A binder for this site on the DUF2849 domain-containing protein from Nitratireductor sp. faced a chemically mixed surface. Arginines, a lysine and acidic residues lay among aliphatic side chains, prolines and threonines, so nonpolar surface had to be covered without stranding charged or polar groups. All structures and binding outcomes described here were computed, and none was tested by experiment.

Target sequence: MKTITANRLKDGAVVWLTTSGWETSISRAAVLSASDAVDAGLETAARALANREVVEVAAIDVTLDENRQPVPVRLRERIRAFGPTITADPQIAQSLVA

Starting binder, an 82-residue minibinder: SLSPKEKHELIKRLAKEEARKVYEIAKKAKERGEPLSDLEVHAQVKEAIKNVLRGIGEPEDVDSDEGEMAKQYIMADYLANQ

Co-folded model of the target and the binder:
């Protein structure tokens, strides 16, 4: 499953492609499974890039959690979605105790 | 060597310093009547990310985990200076 992410050019904010445009919360992101749906999303993102609305467009791998919310597979994308502080708390605290 | 927590705090501190530098560059450009475009600010932020990565002894890979951390802290501090 994929979502499409970019950075909004005006302020650098991480944004996610939804059915109604770009939003700052991954919880609103369109979750894309079929290759034609991914291609259509990338075409929409390419237009936003050409219009200088966003930069650094990427389709990323996600899974759904127990609340049907998209969660990025890679740590880099989890940092994008949930903020850099996630690296400080759960994993670091566990590593330090162990 | 730095613990993960110490690395995180160093990234945050260096990102604050780099964001200040980007802000001063943008401010001076505006004072000269040649304000940076949004794309030019974006390019300055990429250089700032590389500077943070170098400062913590990591490869200058802006797409790394540390690169994304740096980017988010740089942008937050840059906007706060505005």
């Amino acid at each position: 499953m994929k979502t499409i992410t970019a950075n909004r050019l005006k302020d650098g904010a991480v944004v996610w492609l939804t059915t109604s445009g770009w939003e700052t919360s991954i919880s609103r992101a369109a979750v894309l499974s079929a290759s034609d749906a991914v291609d259509a999303g990338l075409e929409t993102a390419a237009r936003a890039l050409a219009n200088r609305e966003v930069v650094e467009v990427a389709a990323i791998d996600v899974t759904l959690d127990e609340n049907r919310q998209p969660v990025p597979v890679r740590l880099r994308e989890r940092i994008r979605a949930f903020g850099p502080t996630i690296t400080a708390d759960p994993q670091i605290a566990q590593s330090l105790v162990a | 060597s730095l613990s993960p927590k110490e690395k995180h705090e160093l990234i945050k501190r260096l990102a604050k310093e780099e964001a200040r530098k980007v802000y001063e560059i943008a401010k001076k450009a505006k004072e000269r009547g040649e304000p940076l475009s949004d794309l030019e600010v974006h390019a300055q932020v990429k250089e700032a990310i590389k500077n943070v990565l170098r400062g913590i002894g990591e490869p200058e890979d802006v797409d790394s985990d540390e690169g994304e951390m740096a980017k988010q802290y740089i942008m937050a501090d840059y906007l706060a200076n505005q």

Each trial made one substitution in the template, the best binder up to that point.

The first trial, D63L, was predicted to bind more tightly than the starting design. In the loop before the binder's third helix, D63 had formed a salt bridge and a backbone hydrogen bond with target R76. Leucine kept only the backbone bond, and binder H8 also lost its hydrogen bond to target T87. These contacts did not explain the gain, although leucine may have been cheaper to desolvate than aspartate. D63L was carried forward.

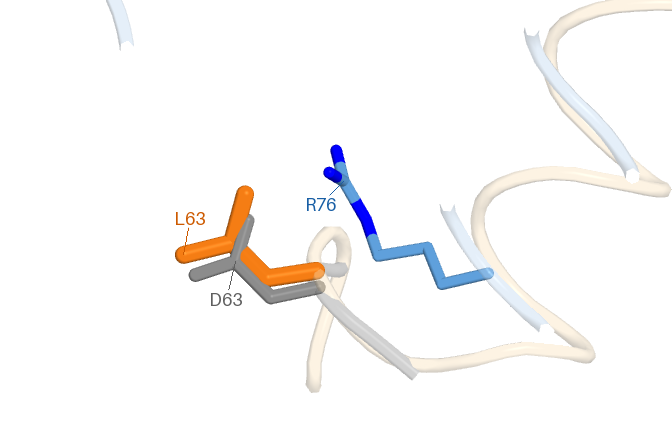
D63L beside target R76, with the old side chain in gray, the new one in orange and target residues in blue. Throughout, dashed lines are the polar contacts of just the one model drawn; the text follows the consensus of the predictions, so the two can differ.

Q72I, in the third helix, produced a large predicted loss. The glutamine had hydrogen-bonded to the backbone of target I79 and packed against target I79 and P84, whereas the variant could not be placed reliably on the target. Isoleucine has no side-chain donor, which probably left that backbone group without a partner.

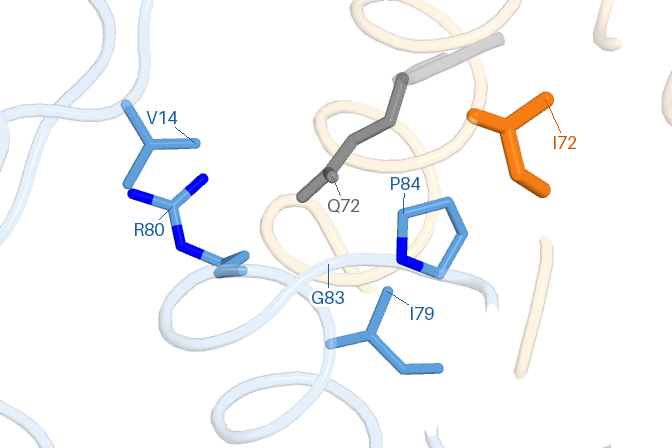
Q72I overlaid on the earlier pose, with target V14, I79, R80, G83 and P84.

With S64D, the modelled interface deteriorated sharply. The loop serine had only grazed target R76, yet aspartate left the binding arrangement uncertain. So light a contact could not account for this, and an effect on the shape of the loop was one possibility.

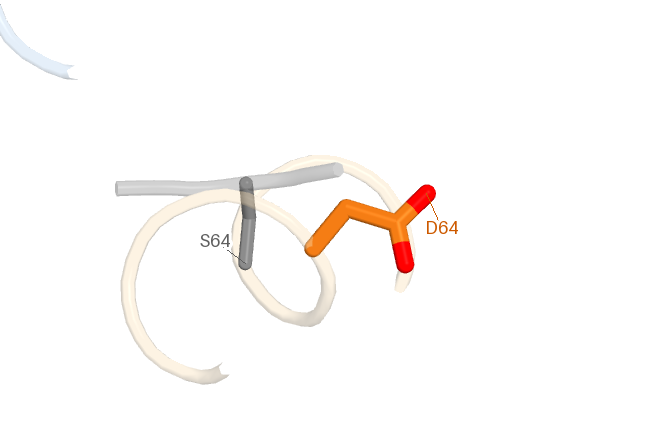
S64D overlaid on the earlier pose, with no target residue near enough to draw.

L39Q, in the second helix, was predicted to bind far more weakly. The leucine had made only marginal contact with target L9 and R52, and no dependable pose emerged with glutamine. A nonpolar side chain may have been needed beside L9 or for the binder's own packing.

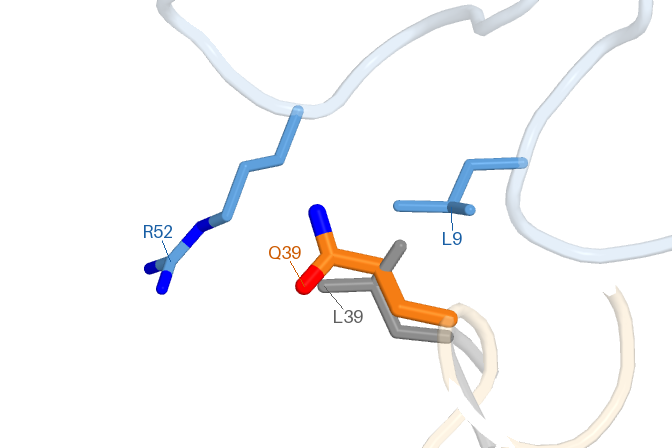
L39Q with target L9 and R52.

Q72M gave a large predicted loss, again with no trustworthy model of the complex. Methionine is unbranched and close to glutamine in length, but like isoleucine it could not supply the hydrogen bond to the backbone of target I79. Together, the two variants suggested that the amide mattered more than simply filling the space.

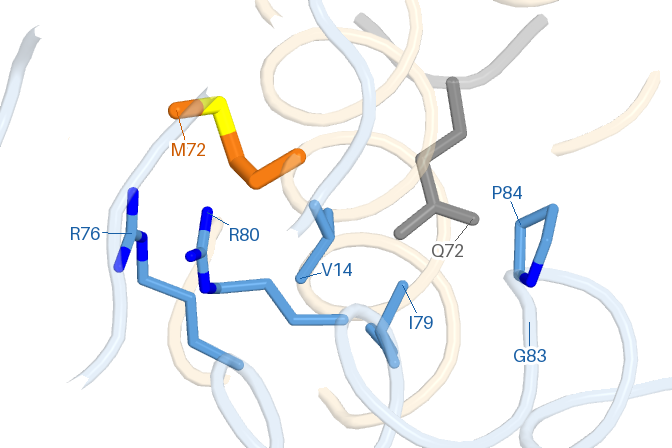
Q72M overlaid on the earlier pose, with target V14, R76, I79, R80, G83 and P84.

D38N left the modelled interface essentially unchanged. The aspartate, in the second helix, had rested against target L9, and asparagine touched both L9 and K10. The negative charge appeared dispensable, and the template retained D38.

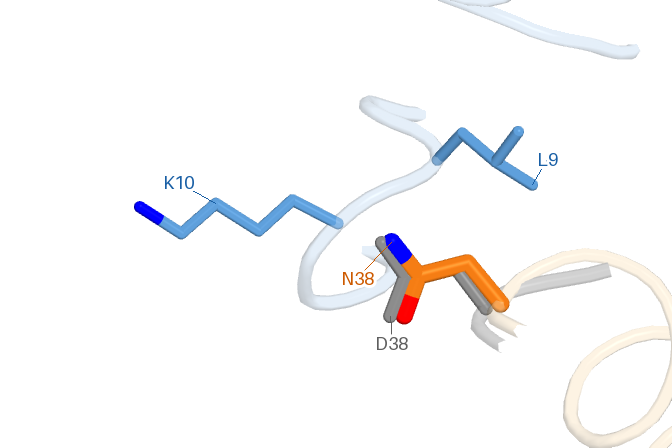
D38N with target L9 and K10.

The modelled interface deteriorated severely with E68R. From the third helix, E68 had formed salt bridges with target R76 and R80 while packing against both and against target I79. The variant had no well-defined placement, plausibly because attraction to the arginines had become repulsion.

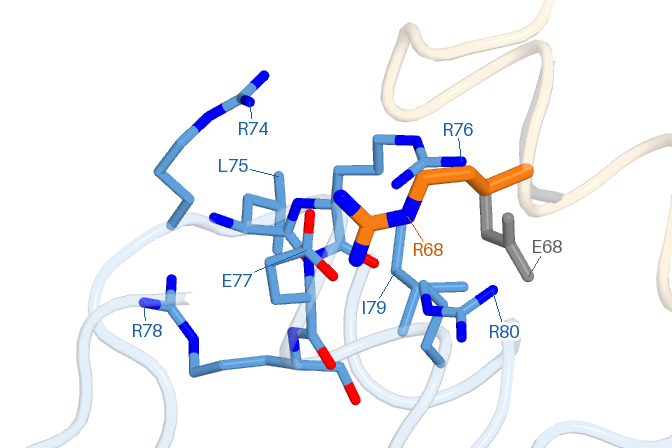
E68R overlaid on the earlier pose, with target R74 through R80.

E68K was likewise predicted to bind much more weakly, and its pose was also unresolved. The smaller cationic group of lysine could no more replace the salt bridges than arginine could, consistent with a need for negative charge opposite target R76 and R80.

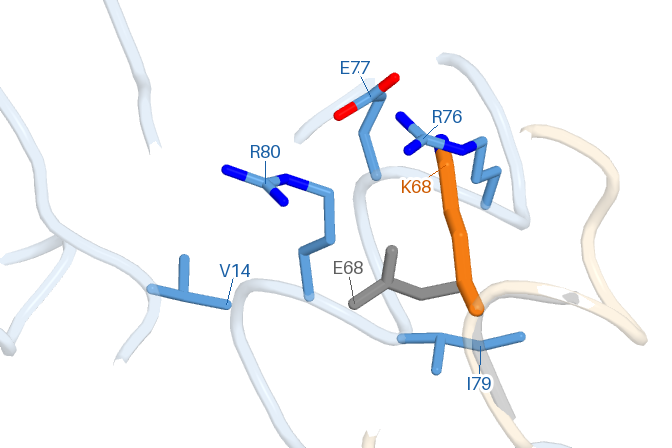
E68K overlaid on the earlier pose, with target V14, R76, E77, I79 and R80.

S64G resulted in a predicted loss, milder than that of S64D. Glycine brushed target R76 as serine had, and binder K71 even gained a hydrogen bond to target N7, so the contacts offered no explanation. Since both replacements fared worse, serine may have supported the local conformation where the loop entered the third helix.

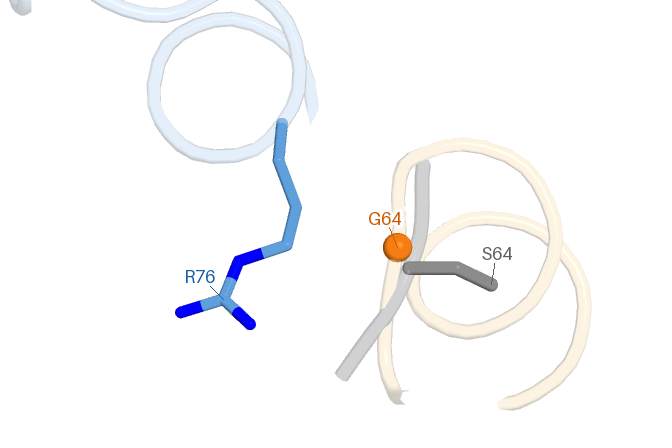
S64G with target R76.

H8N, in the first helix, brought a predicted gain. The histidine had packed against target T85 and A88. Asparagine stayed against A88 and formed hydrogen bonds with target T87 and the backbone of P84, while binder K5 came to rest on target A88 and binder Y73 on target T85. The compact amide apparently matched these polar groups better than the ring had. The template became D63L/H8N.

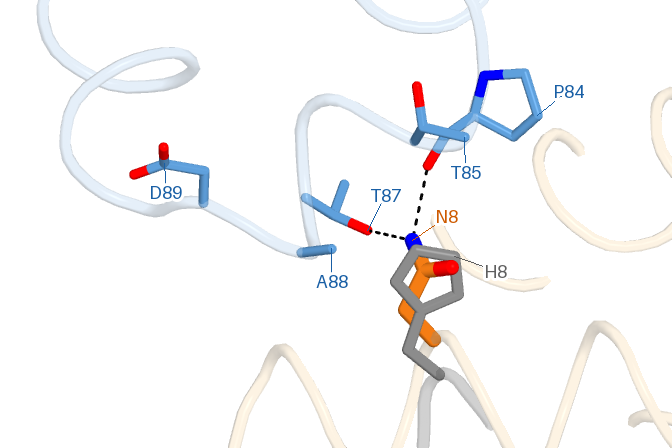
H8N with target P84, T85, T87, A88 and D89.

D38E caused a large predicted loss. Glutamate reached target K10 as well as L9, just as asparagine had without penalty. Elsewhere, binder K46 gained a salt bridge with target E56, and binder Y73 lost its contact with target T85. The longer acid may have shifted the binder, but the local contacts did not account for the size of the effect.

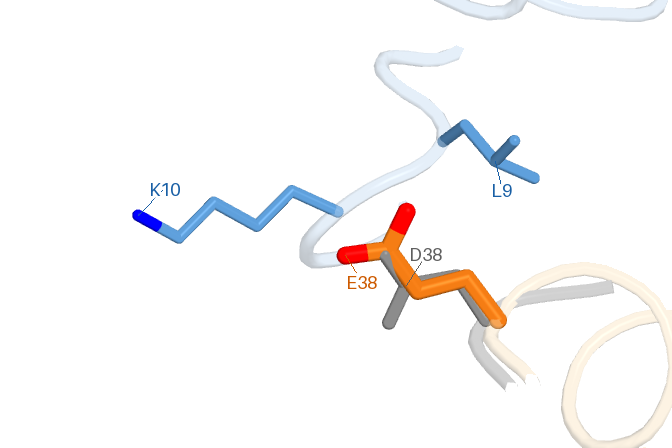
D38E with target L9 and K10.

Y73E was predicted to bind far more weakly. The tyrosine, in the third helix, had lain against target P84 and T85, and the glutamate variant yielded no reliable complex. Aromatic rings pack well on proline, and a carboxylate was probably a poor substitute on this uncharged patch.

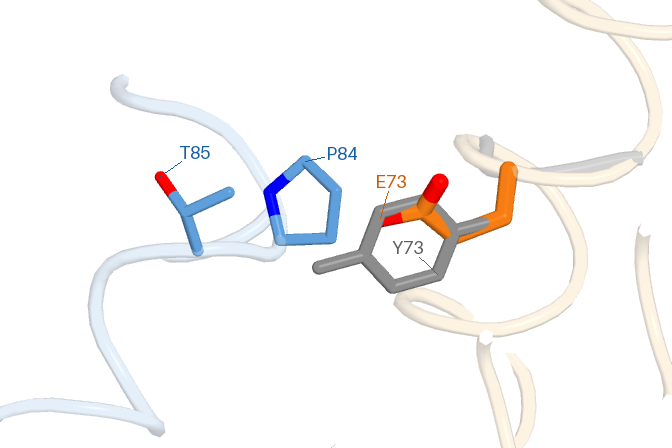
Y73E overlaid on the earlier pose, with target P84 and T85.

L10K, in the first helix, made no appreciable difference to predicted binding. Neither side chain contacted the target consistently, which probably explained the tolerance, although binder L39 lost contact with target R52. The substitution was not kept.

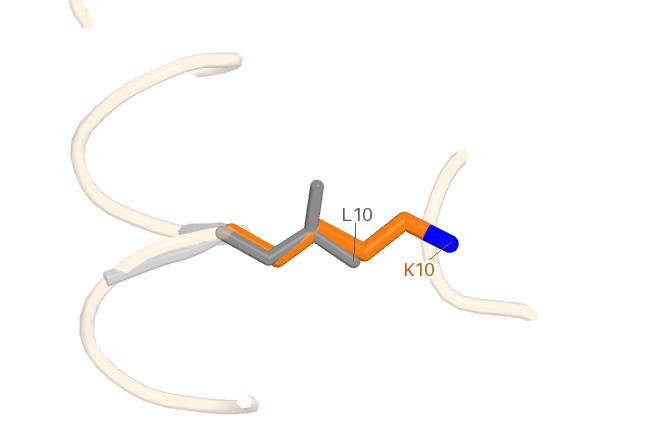
L10K, with no target residue within drawing range.

With D65W, the modelled interface deteriorated greatly. At the start of the third helix, D65 had packed against target L75 and R76 and hydrogen-bonded to the R76 backbone. Tryptophan extended the packing to target I79 but gave up that bond. Binder N8 also lost its hydrogen bonds to target P84 and T87, and binder Y73 its contact with target T85, although binder K46 gained a salt bridge with target E56. The bulky ring seemed to have displaced the binder from its polar anchors.

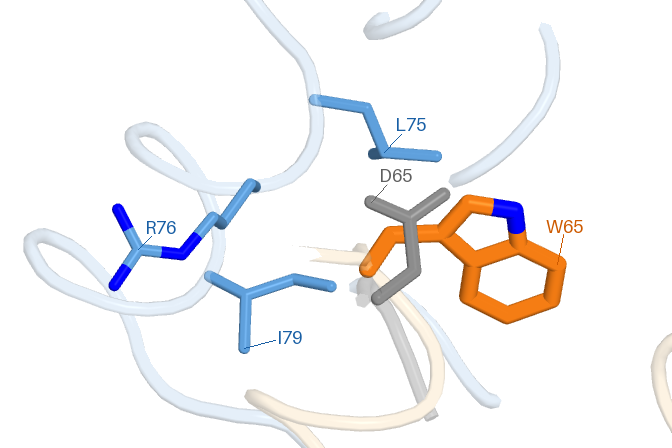
D65W with target L75, R76 and I79.

M75W improved the modelled interface. Further along the third helix, the methionine had scarcely reached target D11 and G12, whereas tryptophan packed against both. Hydrogen bonds also appeared from binder H42 to the backbone of target L9 and from binder K71 to target N7. Glycine leaves the backbone exposed, which probably suited the flat indole ring. M75W joined the template.

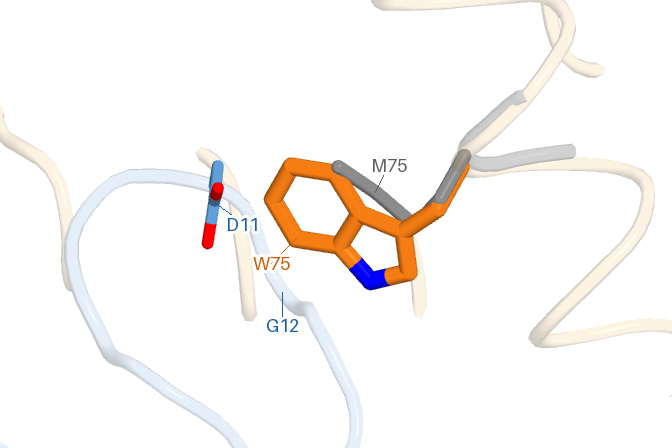
M75W with target D11 and G12.

L79I, also in the third helix, was neutral for predicted binding. Both isomers packed against target D11, suggesting that branching mattered little here, although binder K5 lost contact with target A88. The template kept leucine.

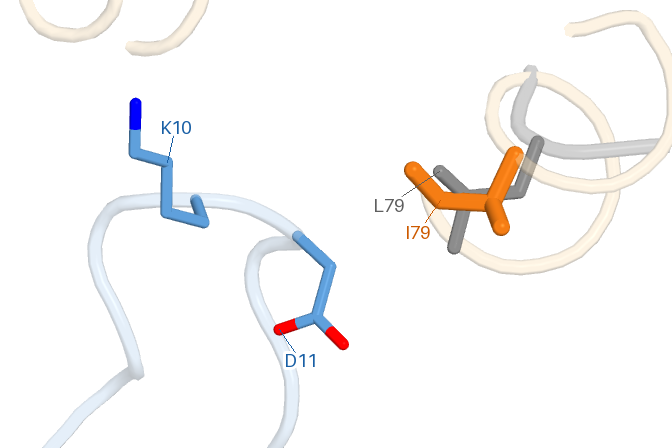
L79I with target K10 and D11.

D38Y left predicted binding about where it was and was not adopted. Tyrosine added contact with target K10 to that with L9, as asparagine and glutamate had. Because aspartate and the larger tyrosine were both tolerated, neither charge nor size alone explained the result with glutamate.

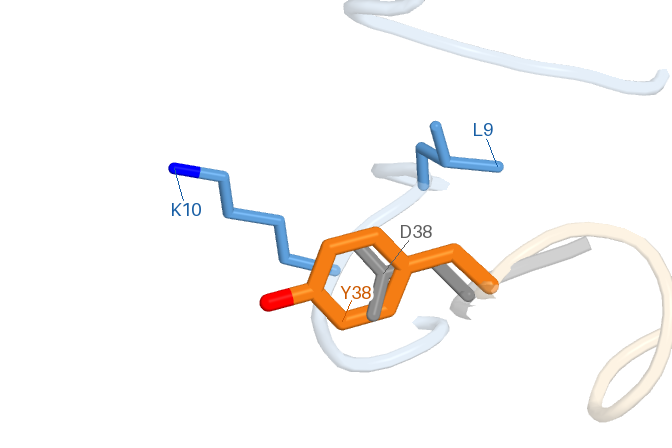
D38Y with target L9 and K10.

The best design overall was H8N/D63L/M75W. It was predicted to bind far more tightly than the starting binder, and its interface was modelled with confidence.

Final binder: SLSPKEKNELIKRLAKEEARKVYEIAKKAKERGEPLSDLEVHAQVKEAIKNVLRGIGEPEDVLSDEGEMAKQYIWADYLANQ

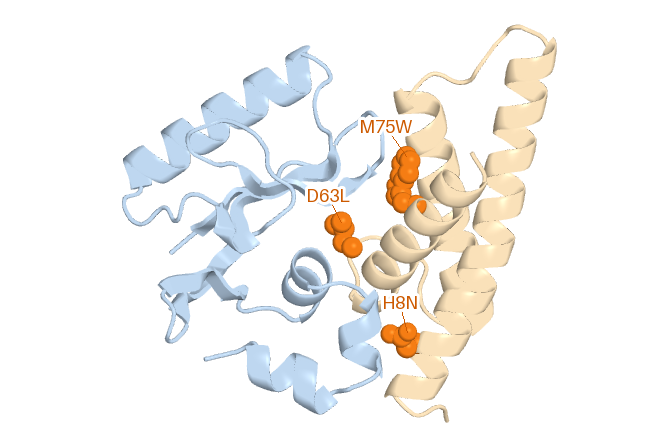
The whole final complex, with the target in pale blue, the binder in pale orange and the side chains that differ from the start as orange spheres.

The predictions favored an interface carried mainly by the binder's third helix. It called for an acid at position 68 opposite target R76 and R80, glutamine at 72 for the backbone of target I79, and a small hydrogen-bonding residue, aspartate, at 65 for the backbone of target R76. Aromatic rings suited position 73, against target P84 and T85, and position 75, against target D11 and G12. Outside that helix, the models preferred asparagine at 8 for target P84 and T87, leucine at 39 near target L9, and leucine followed by serine at 63 and 64. Binder H42, M69 and K71 also contacted the target but were never varied.

The predictions argued against positive charge at binder position 68, nonpolar replacements at 72, tryptophan at 65, glutamate at 38 or 73, glutamine at 39, and aspartate or glycine at 64. Positions 10 and 79 tolerated the changes tried, as did 38 apart from glutamate. Added bulk was favored where it closed a gap against the target, but not where it replaced a hydrogen bond to the target's backbone.